# Side-chain replacements in a nanobody designed against an Achromobacter Hpt domain-containing protein

The target is an Hpt domain-containing protein from Achromobacter.

Target sequence: LGRTLSELTGIAWESPAATGSAEDLKDGQAILDALRQTFLQSCKASLETLRHAQAQGDTAQLLAELHSLGGALNVFRVHDVARDCSELDQAVRQTGIAANAAAIDRLCDALRQMEQHLPPGT

Starting nanobody, numbered sequentially along the chain: EVQLVESGGGLVQPGGSLRLSCAASDYIEGFAYLGWYRQAPGKGREFVAAILFNGPPDYADSVKGRFTISRDNSKNTVYLQMNSLRAEDTAVYYCAAVRLGDRPRLYWGQGTQVTVSS

Predicted complex (target, then binder):
């Protein structure tokens, strides 16, 4: 693994700031657990979509996924990878998928690293 | 500080429909979690429905097929469409949201009363 999800996102995956009740703390923790799992599953799905679009030469699908992925990464505070998505979007628009294969591979590697924090059975 | 204001509650007959709205004081695109909970008198707060960013909507088993959660980012509003209402749906309905940051913040609305009665 090498890095925790907290280190990768910069988010403390604990209960959110409580409004003062035990019920709020329990509901907050359940919400954070669901968010963690959804984010990691989204990284896995994006990896699959990017690879499929790359293999098919489907520029429209690849650009749409970069846009969607960049938004999700910013919401989960993975800003450096989100910036990589934006830069790759611009590069692919200018020179196409094949000319940018190395950058696509690097992005997919970053997603694979985040995916490795998913619990078994995803 | 984000404020959430629910509206759309009221009195409705069994089998009827109602649409709840939750207006946010800030852009909802930045929220990682938007959801609805409910609390009937003398009971604990119960999950109803949620939209997690990039995930499909999630529902409590008791409301699946009858309730639909949705969002309209242009209006900063989350909706709960409630169909085929039953007496058991009577409760105060609360909107909930999480904004991620250095420390995640959980926001609750003040609630809107839904009463299902003949």
């Amino acid at each position: 693994l090498g890095r925790t999800l907290s280190e990768l996102t910069g988010i403390a995956w604990e209960s959110p700031a409580a409004t003062g009740s035990a019920e709020d703390l329990k509901d907050g923790q359940a919400i954070l657990d669901a968010l963690r799992q959804t984010f990691l599953q989204s990284c896995k799905a994006s990896l699959e979509t990017l690879r499929h679009a790359q293999a098919q030469g489907d520029t429209a699908q690849l650009l749409a996924e970069l846009h969607s992925l960049g938004g999700a990464l910013n919401v989960f505070r993975v800003h450096d990878v989100a910036r990589d998505c934006s830069e790759l979007d611009q590069a692919v628009r200018q020179t196409g998928i094949a000319a940018n294969a190395a950058a696509i591979d690097r992005l997919c590697d970053a997603l694979r690293q985040m995916e490795q924090h998913l619990p078994p059975g995803t | 500080e984000v404020q959430l204001v629910e509206s759309g509650g009221g009195l409705v007959q069994p089998g009827g429909s109602l649409r709840l709205s939750c207006a946010a004081s800030d852009y909802i695109e930045g929220f990682a979690y938007l959801g609805w909970y409910r609390q009937a008198p003398g009971k604990g707060r119960e999950f109803v429905a949620a939209i997690l960013f990039n995930g499909p909507p999630d529902y409590a088993d008791s409301v699946k097929g009858r309730f639909t959660i949705s969002r309209d980012n242009s209006k900063n509003t989350v909706y709960l469409q409630m169909n085929s209402l039953r007496a058991e749906d009577t409760a105060v309905y609360y909107c909930a949201a999480v904004r991620l940051g250095d420390r995640p913040r959980l926001y609750w609305g003040q609630g809107t009363q839904v009463t299902v009665s003949s």

All structures and binding effects described here are computed predictions, not experimental observations.

## 1. A32E/L106H

The first candidate replaces binder A32 in CDR1, which rests against target L35, and L106 in CDR3, which meets target P16. The pair is computed to be unfavorable, so the starting design remains the incumbent. No reliable pose emerges. A charged glutamate may suit the nonpolar L35 poorly, but the two replacements cannot be separated.

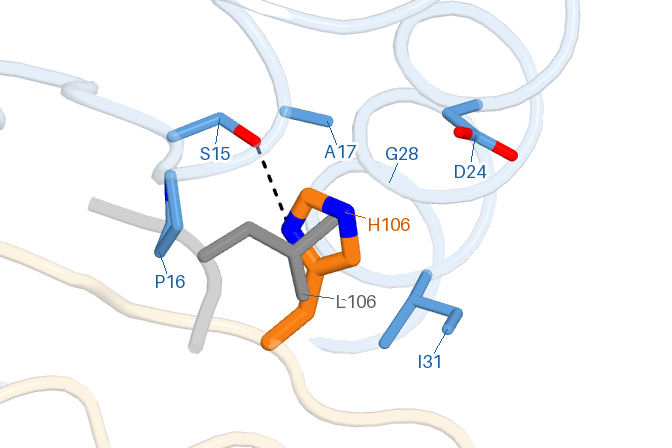
L106H near target P16 and I31, with the old side chain in gray, the new one in orange and target residues in blue. Throughout, dashed lines are the polar contacts of just the one model drawn; the text goes by what most predictions agree on, which may be fewer bonds.

## 2. L100I

Binder L100 in CDR3 lies against target I11, V75 and F76. Isoleucine here is predicted to stabilize the complex and is carried forward. It keeps I11 and F76 and trades V75 for R77, while binder A32 also reaches F76. Since the two side chains are isomers, the benefit probably comes from shape.

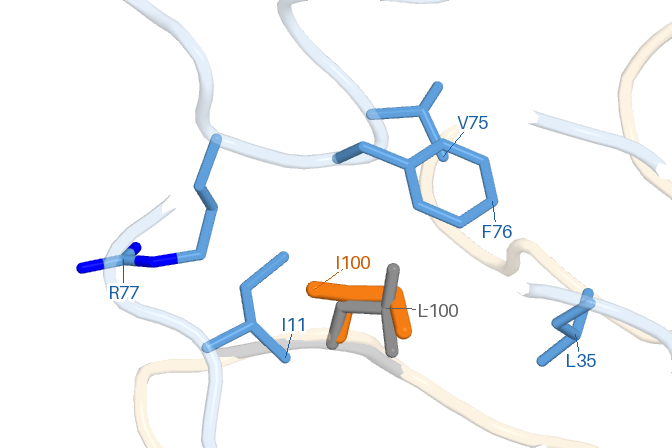
L100I beside target I11, V75, F76 and R77.

## 3. L52Y/P57T

In CDR2, L52 covers A34, L35 and T38 on a target helix, whereas P57 has no lasting partner. The modelled interface improves, and both replacements enter the incumbent. Y52 meets the same residues, T57 stays free, and binder D102 forms a salt bridge with target R77. Either a broader side chain on the helix or a loop relieved of proline could be responsible.

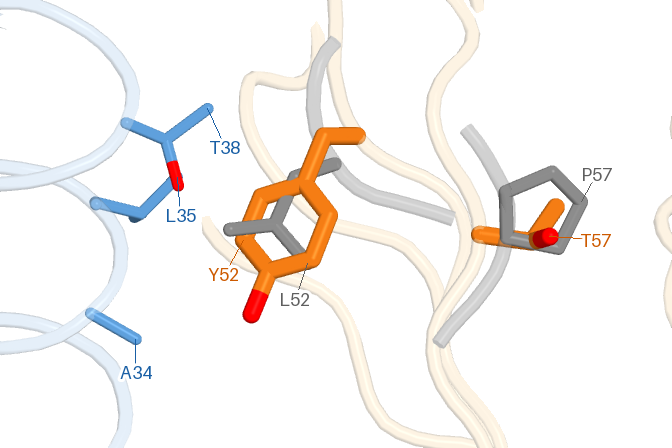
L52Y/P57T with target A34, L35 and T38.

## 4. Y52F/P104A

This candidate removes the hydroxyl of binder Y52, on that same helix, and replaces P104 in CDR3, which touches target L32. Predicted binding is essentially unchanged, and the incumbent stays. F52 retains the helix contacts, suggesting that the hydroxyl is dispensable. A104 lies against target W13 and makes backbone-to-backbone hydrogen bonds with A12 and E14. Alanine supplies the amide hydrogen that proline lacks, yet the new pairing brings no net gain here.

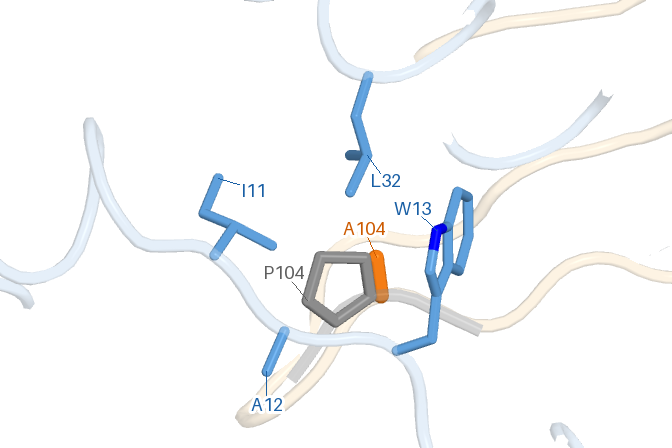
P104A near target A12, W13 and L32.

## 5. F53I/V98Q/G101P/P104I

Binder F53 sits among target T38, F39, S42, A72, V75 and F76. In CDR3, V98 contacts target I31 and L35, G101 grazes R77, and P104 meets L32. Replacing all four is expected to hurt severely, and the candidate is dropped. It has no dependable pose. Losing the aromatic ring or putting polar glutamine on a nonpolar patch are plausible causes, though neither is isolated.

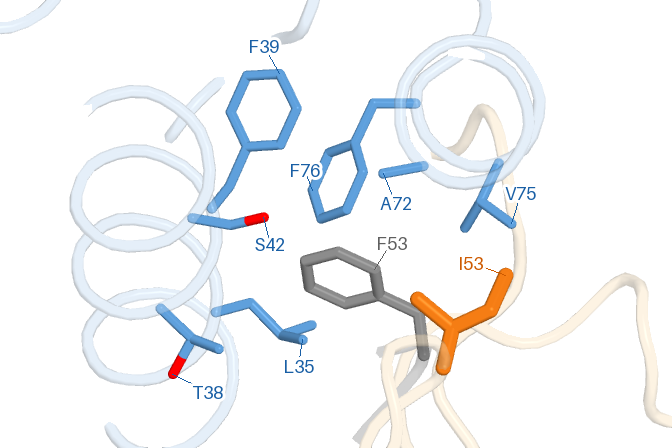
F53I, overlaid on the incumbent's pose, among target F39, A72, V75 and F76.

## 6. R99K/R105V

Of these CDR3 arginines, R99 has no persistent target contact and R105 only brushes target P16. The replacements are computed to be neutral and are not kept. K99 remains unengaged and V105 leans on target E14, so neither arginine appears essential in this incumbent.

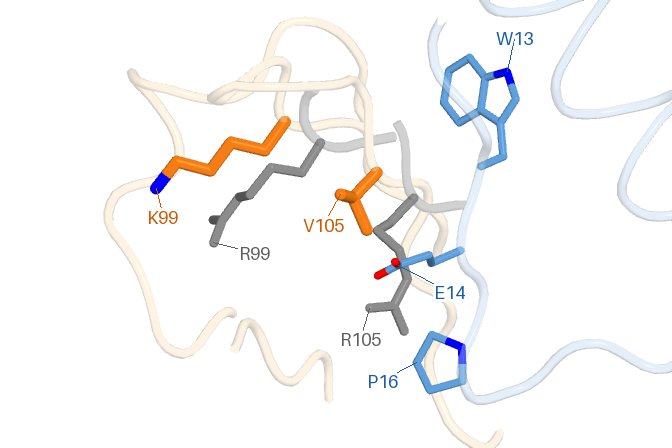
R99K/R105V with target W13, E14 and P16.

## 7. Y33W

Binder Y33 in CDR1 lies across target I31 and L35. With tryptophan, the modelled interface is about as good as before, and tyrosine is retained. The larger ring meets the same two residues, which tyrosine may already cover adequately.

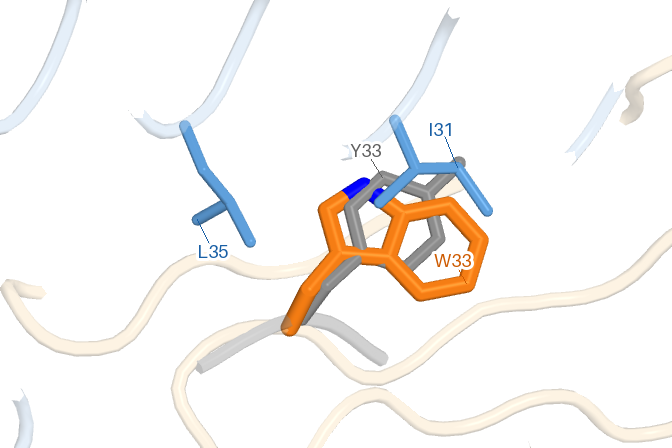
Y33W against target I31 and L35.

## 8. G30N/R103G

Binder G30 skims target V75, and R103 has no steady partner. The candidate is a poorer predicted binder and is set aside. N30 still skims V75, and G103 just reaches target A12. Farther away, framework R45 loses its salt bridge to target D27 and its packing against E23, and binder F53 leaves S42. The local contacts explain little, so the cost may be indirect.

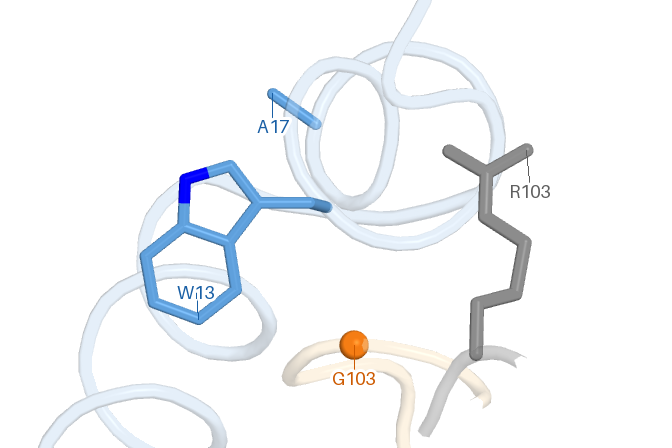
R103G near target W13 and A17.

## 9. E29S/Y52F/R103G/P104A

Binder E29 lightly touches target V75, Y52 covers A34, L35 and T38, R103 is unengaged, and P104 contacts L32. Together the four replacements are computed to be favorable, and the candidate becomes the incumbent.

S29 and F52 keep their predecessors' contacts. A104 again pairs with the backbone of target A12 and E14 and rests on W13, with G103 loosely alongside. Binder L106 moves onto W13, and I100 gains a backbone hydrogen bond to target R77 as the D102 salt bridge disappears. Because Y52F/P104A alone is neutral, the gain seems to require E29S, R103G or both. Glycine may help CDR3 settle along the target loop once proline is gone, which would fit the different result in candidate 8.

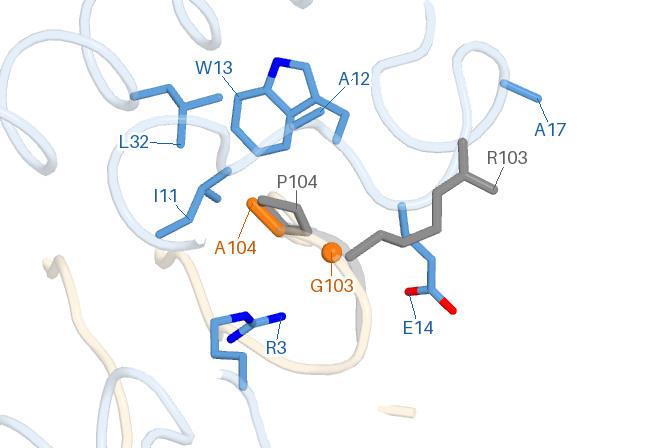
R103G/P104A alongside target R3, A12, W13 and E14.

## 10. F53G

The ring of binder F53 nestles among target T38, F39, A72 and F76. Its removal is predicted to destabilize the complex greatly, so phenylalanine stays. G53 merely grazes target V75, and although binder N54 moves against A72 and F76, it does not compensate. This single replacement suggests that filling the largely hydrophobic pocket is central to the interface.

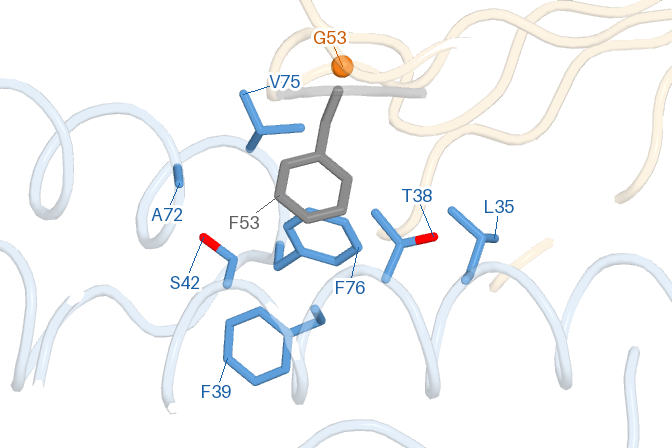
F53G among target T38, F39, A72 and F76.

## 11. F52Y/F53Y/V98R/A104V

Binder F52 and F53 occupy the target helices, V98 contacts target W13 and L35, and A104 pairs with A12 and E14. The modelled interface deteriorates sharply, and none of the replacements is kept. The nanobody docks differently: Y52 meets target G71, Y53 meets L32 and L35, R98 forms a salt bridge with E65, and V104 is disengaged. Arginine may be incompatible with the nonpolar site that V98 occupies, although the other replacements could contribute.

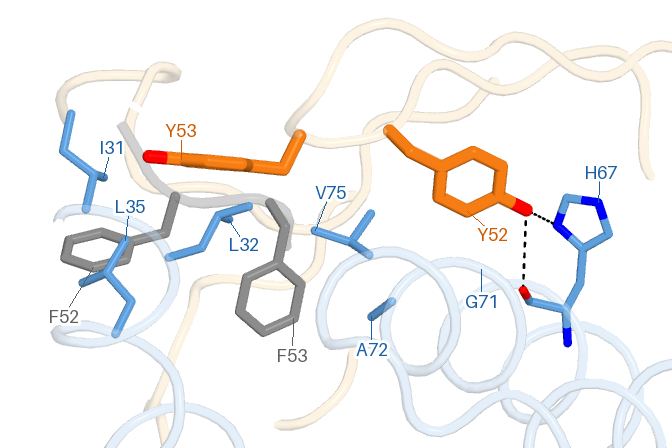
F52Y/F53Y with target L32, L35 and G71.

## 12. F53L/V98F/D102E/A104W

Here binder F53 starts in its pocket, V98 on target W13 and L35, D102 in a backbone hydrogen bond to target R3, and A104 against W13. The result is a far poorer predicted binder, which is discarded. No trustworthy pose is available to explain it. Two bulky rings might crowd W13, while leucine might underfill the pocket.

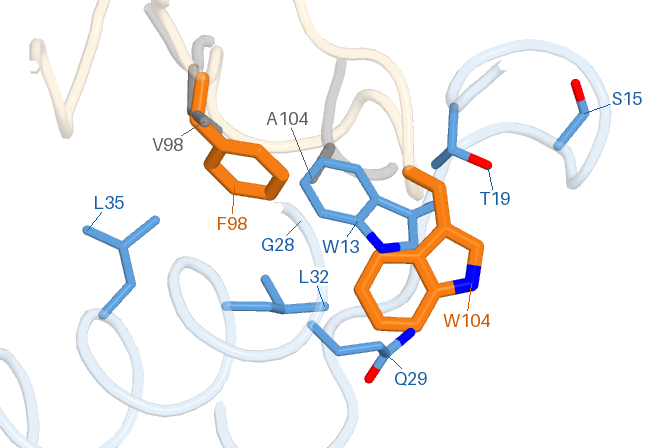
V98F/A104W, overlaid on the incumbent's pose, near target W13, L32 and L35.

## 13. F31L/P56K

Binder F31 makes only glancing contact with target V75, and P56 in CDR2 has no regular partner. This pair is expected to help and joins the incumbent. L31 remains marginal, whereas K56 donates a hydrogen bond to target T38 and binder F53 adds contact with L35. A polar contact at the rim of the pocket is a plausible reason, but neither replacement is tested alone.

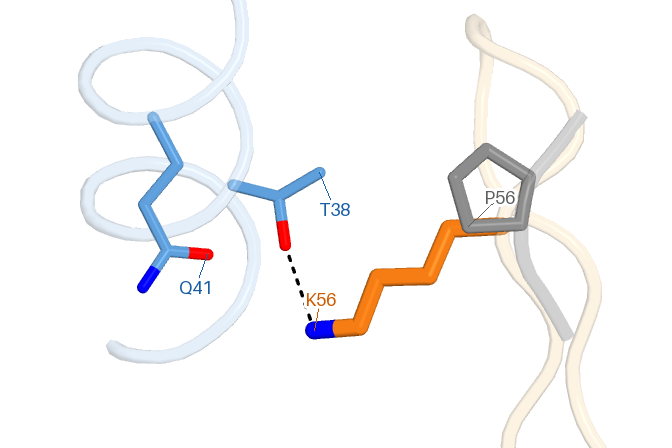
P56K near target T38 and Q41.

## 14. G30D/Y33F

In CDR1, G30 brushes target V75 and Y33 covers I31 and L35. The combination is computed to be strongly unfavorable, leaving the incumbent in place. The nanobody adopts another pose, with D30 unengaged and F33 on target I31, L32 and L35. Both candidates that replace G30 lose ground, so the loop may need glycine's backbone freedom, although each carries a second replacement.

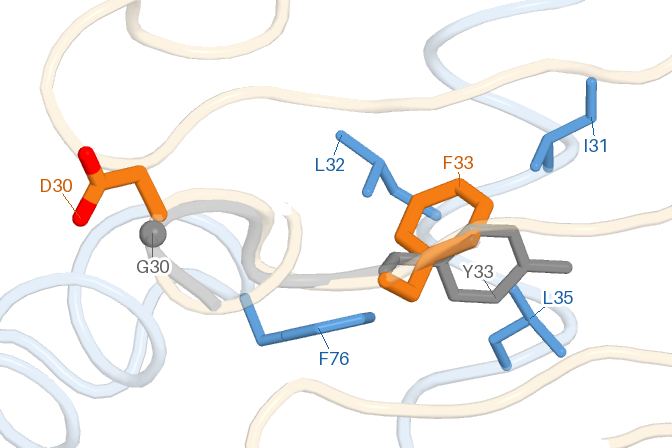
G30D/Y33F near target I31, L32 and L35, with the incumbent overlaid on the candidate's pose.

## 15. A32R

The methyl group of binder A32 sits against target L35. Arginine is predicted to destabilize the complex markedly and is rejected. The pose shifts, with R32 touching target I31 and forming a salt bridge to D27, while binder F53 loses A72 and V98 loses W13. The site probably lacks room for a long, charged side chain, consistent with candidate 1.

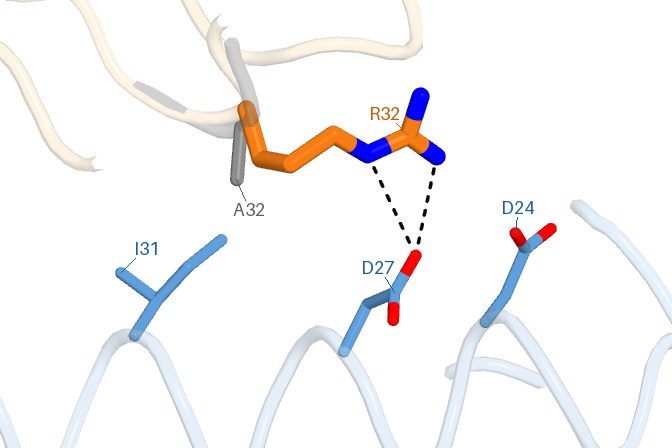
A32R near target D24, D27 and I31, with the incumbent overlaid on the candidate's pose.

## 16. I100S/R105Y

Binder I100 contacts target I11, F76 and R77, and R105 now forms a salt bridge with target E14. Replacing both is expected to hurt substantially, and the incumbent stands. S100 still touches I11 and F76 and hydrogen-bonds to the backbone of target V75, while Y105 scarcely reaches A17 and A18. Binder V98 and A104 leave W13, and A104 loses its bond to A12. Reduced hydrophobic bulk, the missing salt bridge or both may loosen CDR3.

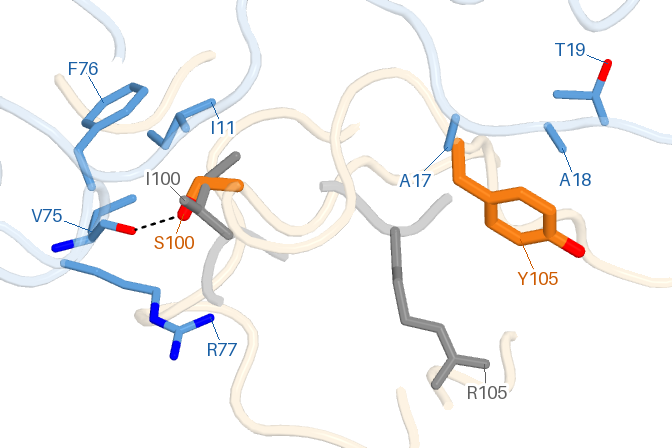
I100S/R105Y with target I11, A17, A18, V75 and F76.

## 17. I100W/L106Y

This candidate enlarges binder I100, on target I11 and F76, and L106, on target W13. Predicted binding hardly changes, and neither replacement is adopted. W100 keeps its predecessor's partners and adds target W13 and L32, while Y106 meets I31 and hydrogen-bonds to the backbone of G28. However, binder V98 and A104 again lose W13, and the bond to A12 goes. The gains and losses appear to cancel.

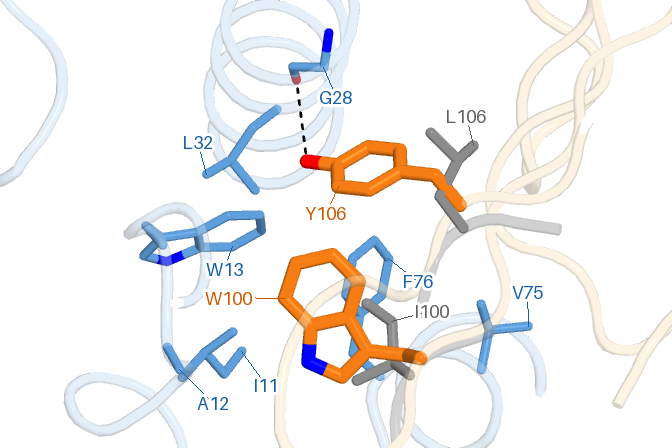
I100W/L106Y with target I11, W13, G28, L32 and F76.

## What the predictions favor

The best design comes from candidate 13 and carries E29S/F31L/L52F/P56K/P57T/L100I/R103G/P104A. It is a far better predicted binder than the starting nanobody, with a confidently modelled interface.

Final sequence: EVQLVESGGGLVQPGGSLRLSCAASDYISGLAYLGWYRQAPGKGREFVAAIFFNGKTDYADSVKGRFTISRDNSKNTVYLQMNSLRAEDTAVYYCAAVRIGDGARLYWGQGTQVTVSS

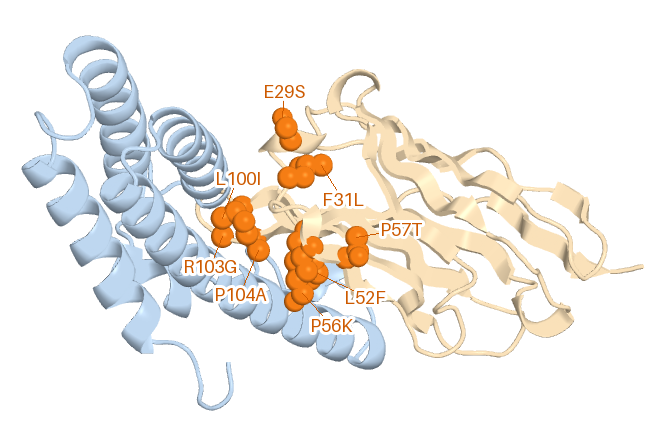
The final complex, with the target in pale blue, the binder in pale orange and side chains that differ from the start as orange spheres.

On the target helices, the predictions favor closely fitted hydrophobic side chains. The clearest case is binder F53, in the pocket lined by target F39, A72 and F76. Around target L35, they favor a small residue at binder position 32, aromatic rings at 33 and 52, and compact, nonpolar V98. Polar contacts line the edges, joining binder K56 to target T38 and R45 to E23 and D24.

Along the target loop from I11 to E14, the favored CDR3 has a substantial hydrophobic residue at 100 and small residues at 103 and 104, with A104 pairing backbone to backbone and R105 reaching E14. Apart from L100I, these CDR3 preferences rest on combined replacements.

The predictions argue most directly against emptying the F53 pocket or placing a large, charged residue at 32. More tentatively, they discourage polar residues at 98 or 100 and the replacement of G30. Larger rings and extra salt bridges offer no predicted advantage when they displace contacts that already fit.